Biochemist: The target is a helix-turn-helix transcriptional regulator from Escherichia coli: MKGQTIKDVVMTINDVCELFNYTRRGVYKVMERHPDFPEPLARGHGVMLVWLKADVLAWYEIHKEELAKTRGGRGIKKCIHQK

The starting nanobody, numbered sequentially along its chain, is: EVQLLESGGGEVQPGGSLRLSCAASGFTVSDAIMSWYRQAPGKQREWVSTIFTDGGTVYAESVKGRFTISRDNAKNTLYLQMSSLRAEDTAVYYCAANPARGRYYDFFDYDDYEYWGQGTLVTVKP

Backbone model:
Amino acid sequence: MKGQTIKDVVMTINDVCELFNYTRRGVYKVMERHPDFPEPLARGHGVMLVWLKADVLAWYEIHKEELAKTRGGRGIKKCIHQK
Amino acid sequence: EVQLLESGGGEVQPGGSLRLSCAASGFTVSDAIMSWYRQAPGKQREWVSTIFTDGGTVYAESVKGRFTISRDNAKNTLYLQMSSLRAEDTAVYYCAANPARGRYYDFFDYDDYEYWGQGTLVTVKP
């Protein structure tokens, strides 16, 4: 049986961008406008913000229709460098 | 130059406790994302726990509530406190580190740690 990986438990800012279909700037605007957006698990010097995946998914389920109405999020993979 | 040296493994009865140490040199532990992995005989290496540079921690579900990852910045050492040990925790335990680098961490890949220790064996008697 395969073990769990850390990617099963957390999301980086790049993962959030992919989930929301938003640019990094778009995600930061969401965070500014929504005080209830989950607090980052870790901010990491020299790394991107990290959250518990479950917290982000729960918040997204509440807000996903609102996010879909916003046109600024169509920049797929702008937060992620392919490697 | 970078070295990770695990210690603290040994034999223990079910329900027992052990604390593993990973002494680091060549970088400061608070400047790295650090993890514990384990590999049981005949199985793939699996993730156990991670501590991030600012001190946030996450755990695999199989160890949550029983294991605690921590570090001592003065001793430059990573720890794994294990309690309520079970036979299925028997494995060689490895520490792994990715020192913080902006470009390197833009694409986080937990299976591709730059530095690994040689491991320490934990045996939980059946």

Structural biologist: All structures and outcomes here are computed predictions, not measurements, and real binding may differ.

Biochemist: The first variant changes the binder's T to I at position 53 in CDR2 and Y to L at position 110 in CDR3. T53 has no lasting contact, while Y110 rests against target I6, K7 and V10. Would it bind better or worse than the start?

Structural biologist: Better, by prediction, so it becomes the incumbent. L110 keeps only target I6, but binder D106 and D109 gain salt bridges to target R24 and K7, respectively. A smaller residue may let CDR3 settle differently, though this variant cannot separate the mutations.

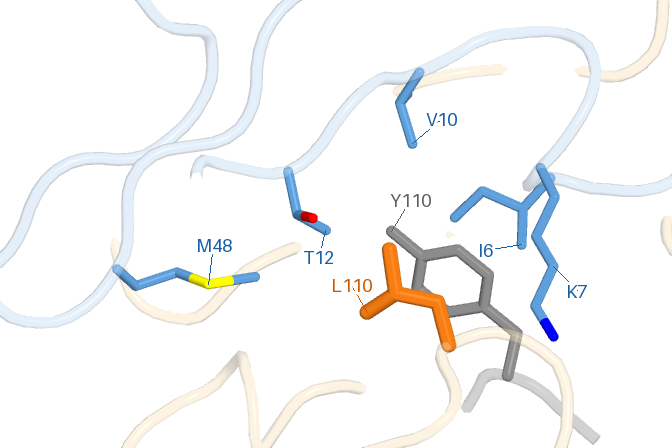
Y to L at position 110, with the old side chain gray, the new one orange, and target I6, K7, V10, T12 and M48 blue. Throughout, dashed lines are the polar contacts of just the one model drawn; the text counts only contacts that most of the models share.

Biochemist: Binder G56 in CDR2 grazes target L41, and D106 pairs with target R24. Does G to L at position 56, with D to Q at position 106, improve binding?

Structural biologist: No, predicted binding declines, and the incumbent stays. L56 lies against target L41, while Q106 loses the salt bridge and only brushes M48. The pose shifts, bringing binder F107 and F108 onto target I6 and taking L110 off it. Either the added bulk or the lost charge could be responsible.

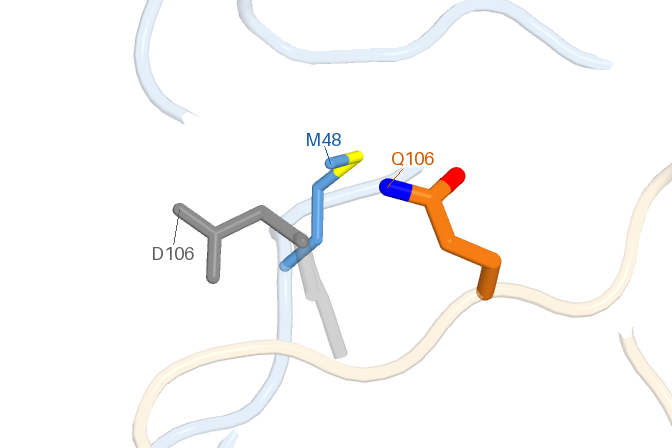
D to Q at position 106 near target M48, with the old binder overlaid on the new pose.

Biochemist: Binder F52 in CDR2 sits against target I6, A42 and V50. Briefly, what does F to I at position 52 do to binding?

Structural biologist: Impairs it, in the model, so F52 stays. I52 reaches only A42, and binder D54 loses its hold on target R43. Isoleucine is probably too small to span this hydrophobic patch.

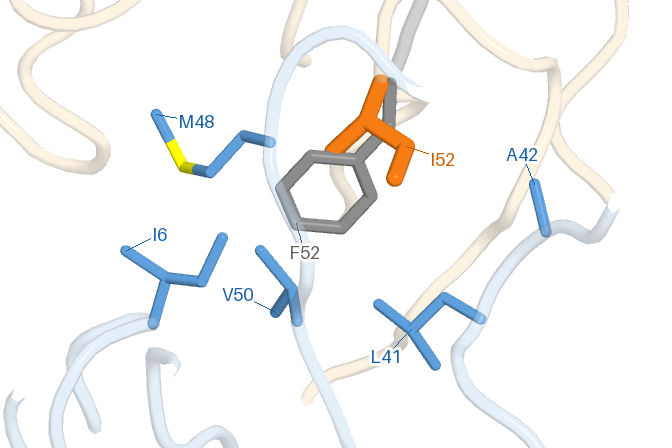
F to I at position 52, with target I6, L41, A42, M48 and V50.

Biochemist: Binder Y113 in CDR3 makes no consistent contact. Is binding diminished by Y to F at position 113?

Structural biologist: No, it is predicted to be enhanced, and the mutation is kept. F113 meets target I6 as binder F52 and V58 leave it, and binder D111 gains hydrogen bonds to the backbone of target I6 and K7. Without its hydroxyl, the ring may sit more easily beside that nonpolar isoleucine.

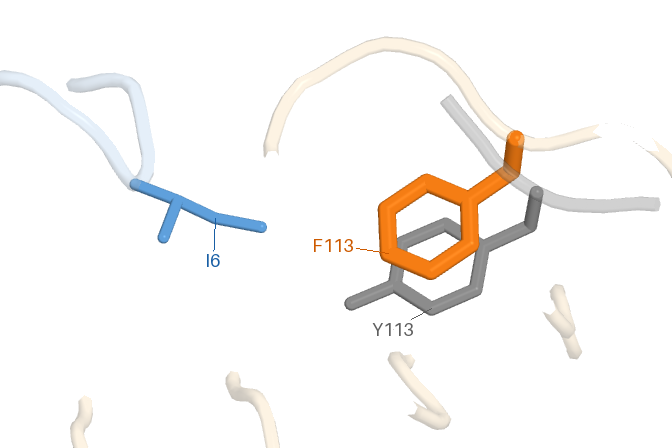
Y to F at position 113, with target I6.

Biochemist: Binder L110 now touches target I6 and T12. Would reverting it, L to Y at position 110, bind better or worse than the incumbent?

Structural biologist: Worse, by prediction, so L110 stays. Tyrosine contacts target I6 and V10, but binder D106 loses its salt bridge to R24, and D111 its bond to the K7 backbone. The larger ring may keep neighboring loop residues from their partners.

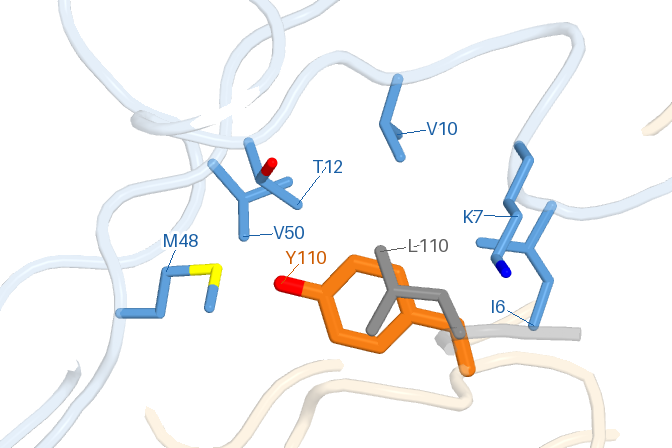
L to Y at position 110, with target I6, K7, V10, T12, M48 and V50.

Biochemist: Binder D54 in CDR2 leans on target A42 and R43 and hydrogen-bonds to the backbone of R43 and G44. Does D to G at position 54 improve binding?

Structural biologist: Yes, predicted binding improves, making this the incumbent. G54 only skims target L41 and R43, and the D106 salt bridge goes. However, binder I53 and G56 form backbone-to-backbone hydrogen bonds with target R43 and L41, respectively, and I53 reaches V47. Removing the side chain seems to let the main chains pair directly.

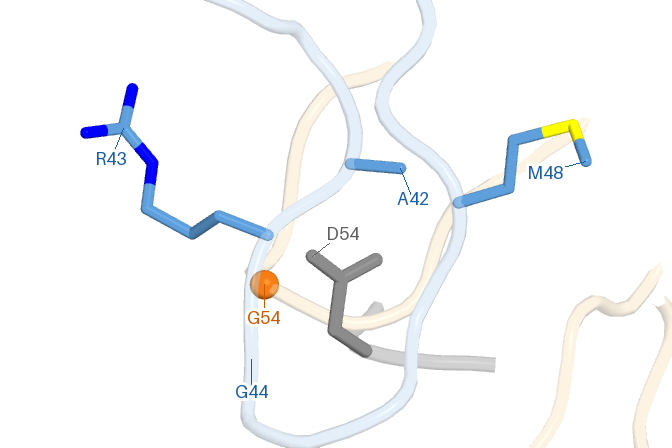
D to G at position 54, with target A42, R43, G44 and M48.

Biochemist: Binder D111 in CDR3 contacts target T5 and I6, bonds to the I6 and K7 backbone, and forms a salt bridge with K7. In short, how does D to T at position 111 affect binding?

Structural biologist: It is expected to impair it, so D111 remains. T111 merely rests against target K7, and binder D109 also loses its salt bridge there. Neutral threonine apparently cannot replace a carboxylate that suits both backbone amides and lysine.

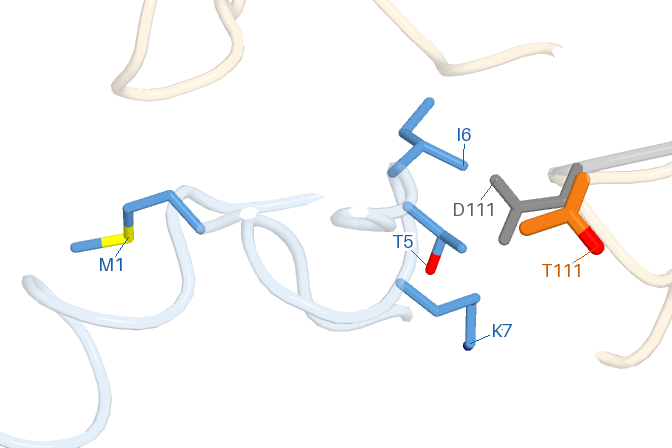
D to T at position 111, with target M1, T5, I6 and K7.

Biochemist: Binder G54 lightly brushes target L41 and R43. Is binding diminished by G to S at position 54?

Structural biologist: Yes, diminished in the prediction, so glycine stays. S54 bonds to the target's L41 backbone and touches A42, but binder I53 and G56 lose their main-chain pairing. As with aspartate, the side chain's own bonding seems to displace a better arrangement.

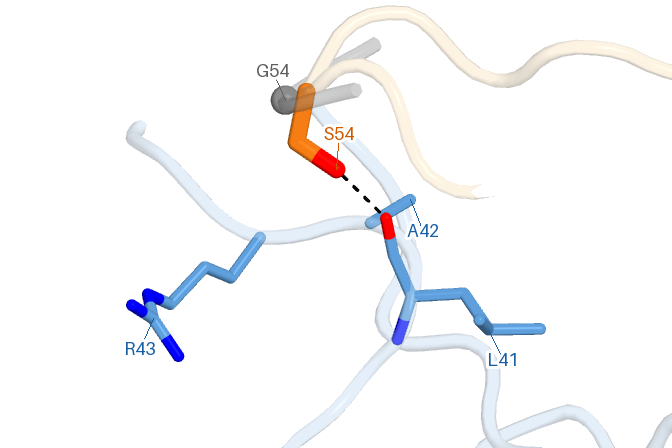
G to S at position 54, with target L41, A42 and R43.

Biochemist: Binder G56 pairs with the backbone of target L41, which T57 grazes. Would G to I at position 56, with T to V at position 57, bind better or worse?

Structural biologist: Far worse than the incumbent, as modelled, and neither is kept. I56 presses against L41 without the hydrogen bond, and V57 has no stable contact. Binder F52, I53 and V58 lose their links to target A42, R43 and V10, respectively. Crowding may dislodge CDR2, though this variant alone cannot assign the blame.

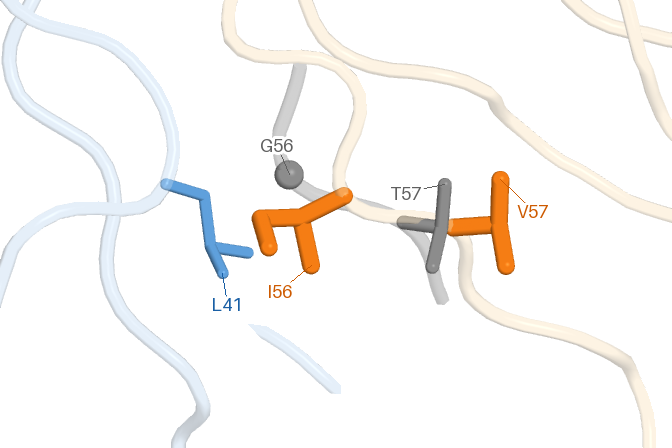
G to I at position 56 and T to V at position 57, with target L41.

Biochemist: In the incumbent, binder D106 just skims target H81. Does D to N at position 106 improve binding?

Structural biologist: No, predicted binding is on a par, and D106 stays. N106 has no persistent partner. With the R24 salt bridge already absent, the charge probably contributes little.

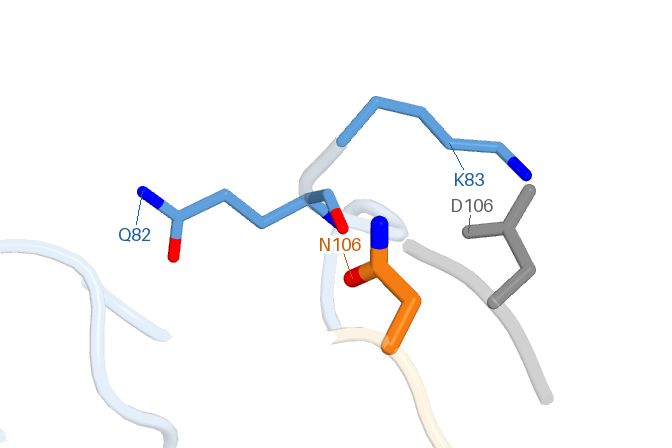
D to N at position 106 near target Q82 and K83, with the old binder overlaid on the new pose.

Biochemist: Binder R103 in CDR3 makes glancing contact with target G46. Briefly, R to D at position 103 and binding?

Structural biologist: No appreciable effect is predicted, so R103 remains. D103 finds no regular contact. Tolerance of a charge reversal suggests a peripheral position.

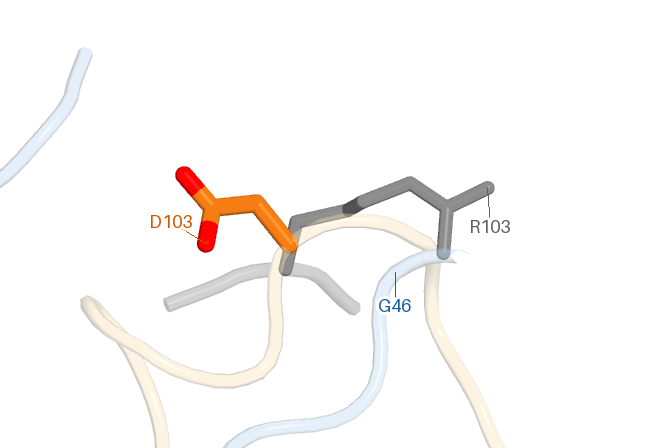
R to D at position 103, with target G46.

Biochemist: Binder S35 in CDR1 just reaches target I6. Is binding diminished by S to L at position 35?

Structural biologist: Yes, computed binding is diminished, and serine stays. L35 does not engage the target. Binder F52 regains target I6, but D111 loses its packing against T5 and I6 and its bond to the K7 backbone. The bulk may disturb CDR3 indirectly.

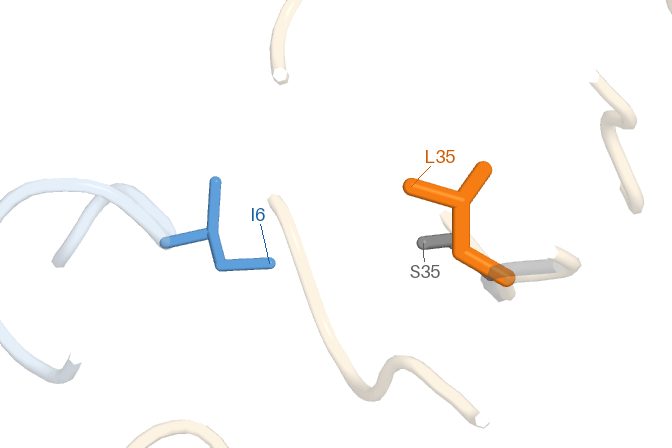
S to L at position 35, with target I6.

Biochemist: Binder F52 now nestles among target V10, L41, A42 and V50. Would F to W at position 52 bind better or worse?

Structural biologist: Neither; the prediction is about the same, and F52 stays. W52 keeps those contacts and adds target I6, which binder T50 loses. Either aromatic ring seems able to cover the patch that isoleucine cannot.

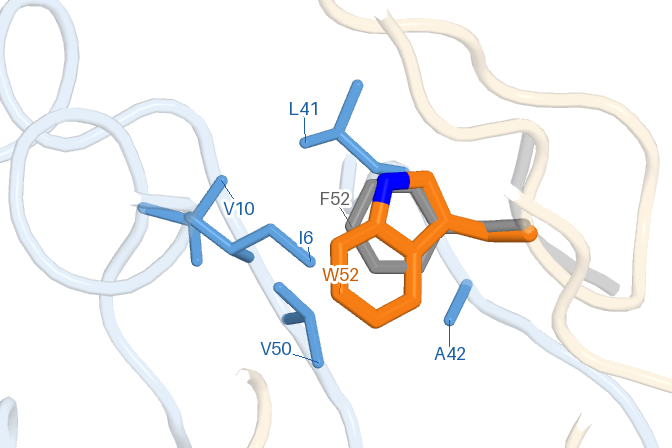
F to W at position 52, with target I6, V10, L41, A42 and V50.

Biochemist: Binder G56 has its backbone bond to target L41. Does G to F at position 56 improve binding?

Structural biologist: No, modelled binding declines, so the incumbent stands. F56 lies against target L41 and L52, but the backbone bonds from binder positions 53 and 56 disappear, and binder F52 leaves L41 and A42. The new hydrophobic contact apparently cannot repay those losses.

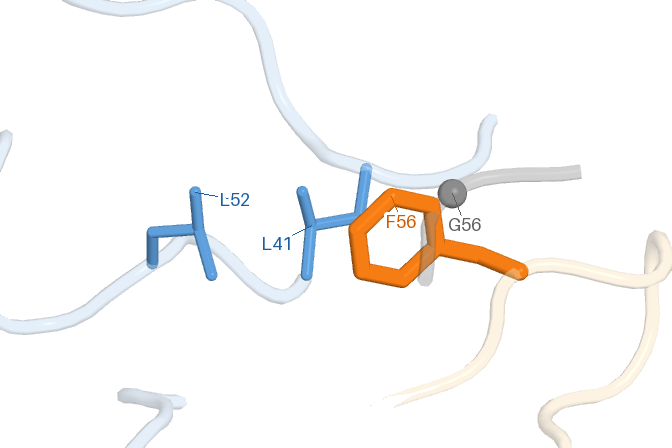
G to F at position 56, with target L41 and L52.

Biochemist: Take that same glycine, bonded to target L41. What does G to I at position 56 alone do to binding?

Structural biologist: Impairs it greatly, by prediction, so G56 stays. I56 touches target L41, but the main-chain pairing is lost again and binder V58 leaves target V10. The large loss therefore needs no mutation at position 57. Bulk at 56 probably holds the backbones apart.

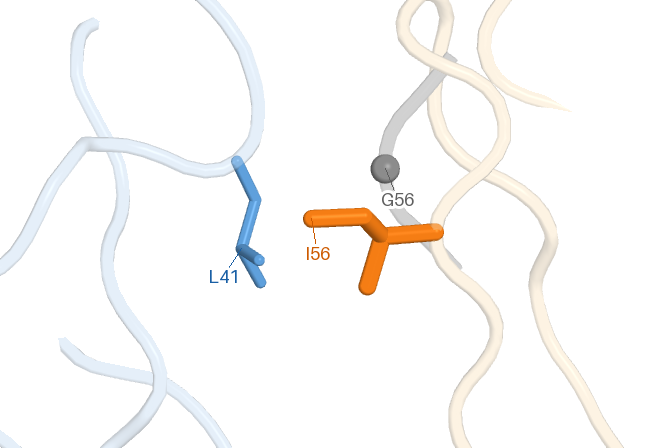
G to I at position 56, with target L41.

Biochemist: Binder F107 in CDR3 hydrogen-bonds through its backbone to target H81. Is binding diminished by F to Q at position 107?

Structural biologist: No, it is predicted to be about the same, and F107 stays. Q107 bonds to the target's Q82 backbone instead, and binder D106 regains its salt bridge to R24. The ring appears dispensable.

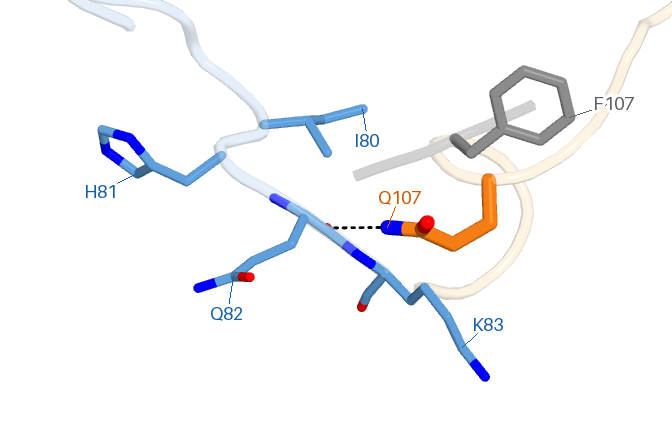
F to Q at position 107, with target I80, H81, Q82 and K83.

Biochemist: Which design is best overall?

Structural biologist: The incumbent carries T to I at position 53, D to G at position 54, Y to L at position 110 and Y to F at position 113. It is predicted to bind far better than the start, with a confidently modelled interface: EVQLLESGGGEVQPGGSLRLSCAASGFTVSDAIMSWYRQAPGKQREWVSTIFIGGGTVYAESVKGRFTISRDNAKNTLYLQMSSLRAEDTAVYYCAANPARGRYYDFFDLDDFEYWGQGTLVTVKP

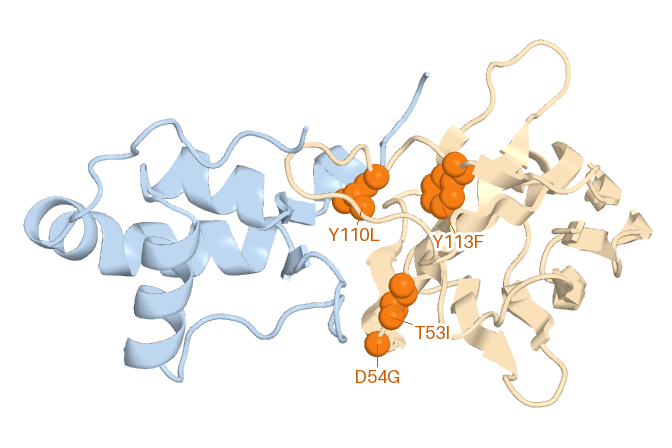
The whole final complex, with the target pale blue, the binder pale orange and side chains that differ from the start as orange spheres.

Biochemist: What does this target want from a binder?

Structural biologist: The predictions favor nonpolar cover around target I6, V9 and V10, supplied by binder W47, T50, V58, L110 and F113. Leucine at 110 and phenylalanine at 113 each do better than tyrosine. Beside them, acidic D109 and D111 pair with target K7, and D111 also grips the backbone.

Along target L41 to R43, they favor an aromatic ring at binder position 52 and glycines at 54 and 56, which appear to let the backbones of I53 and G56 pair with the target's. Binder positions 103, 106 and 107 tolerate the single mutations tried. The predictions argue against adding side chains at 54 or 56, shrinking 52, enlarging 35 or removing the carboxylate at 111, even when the change brings a new contact.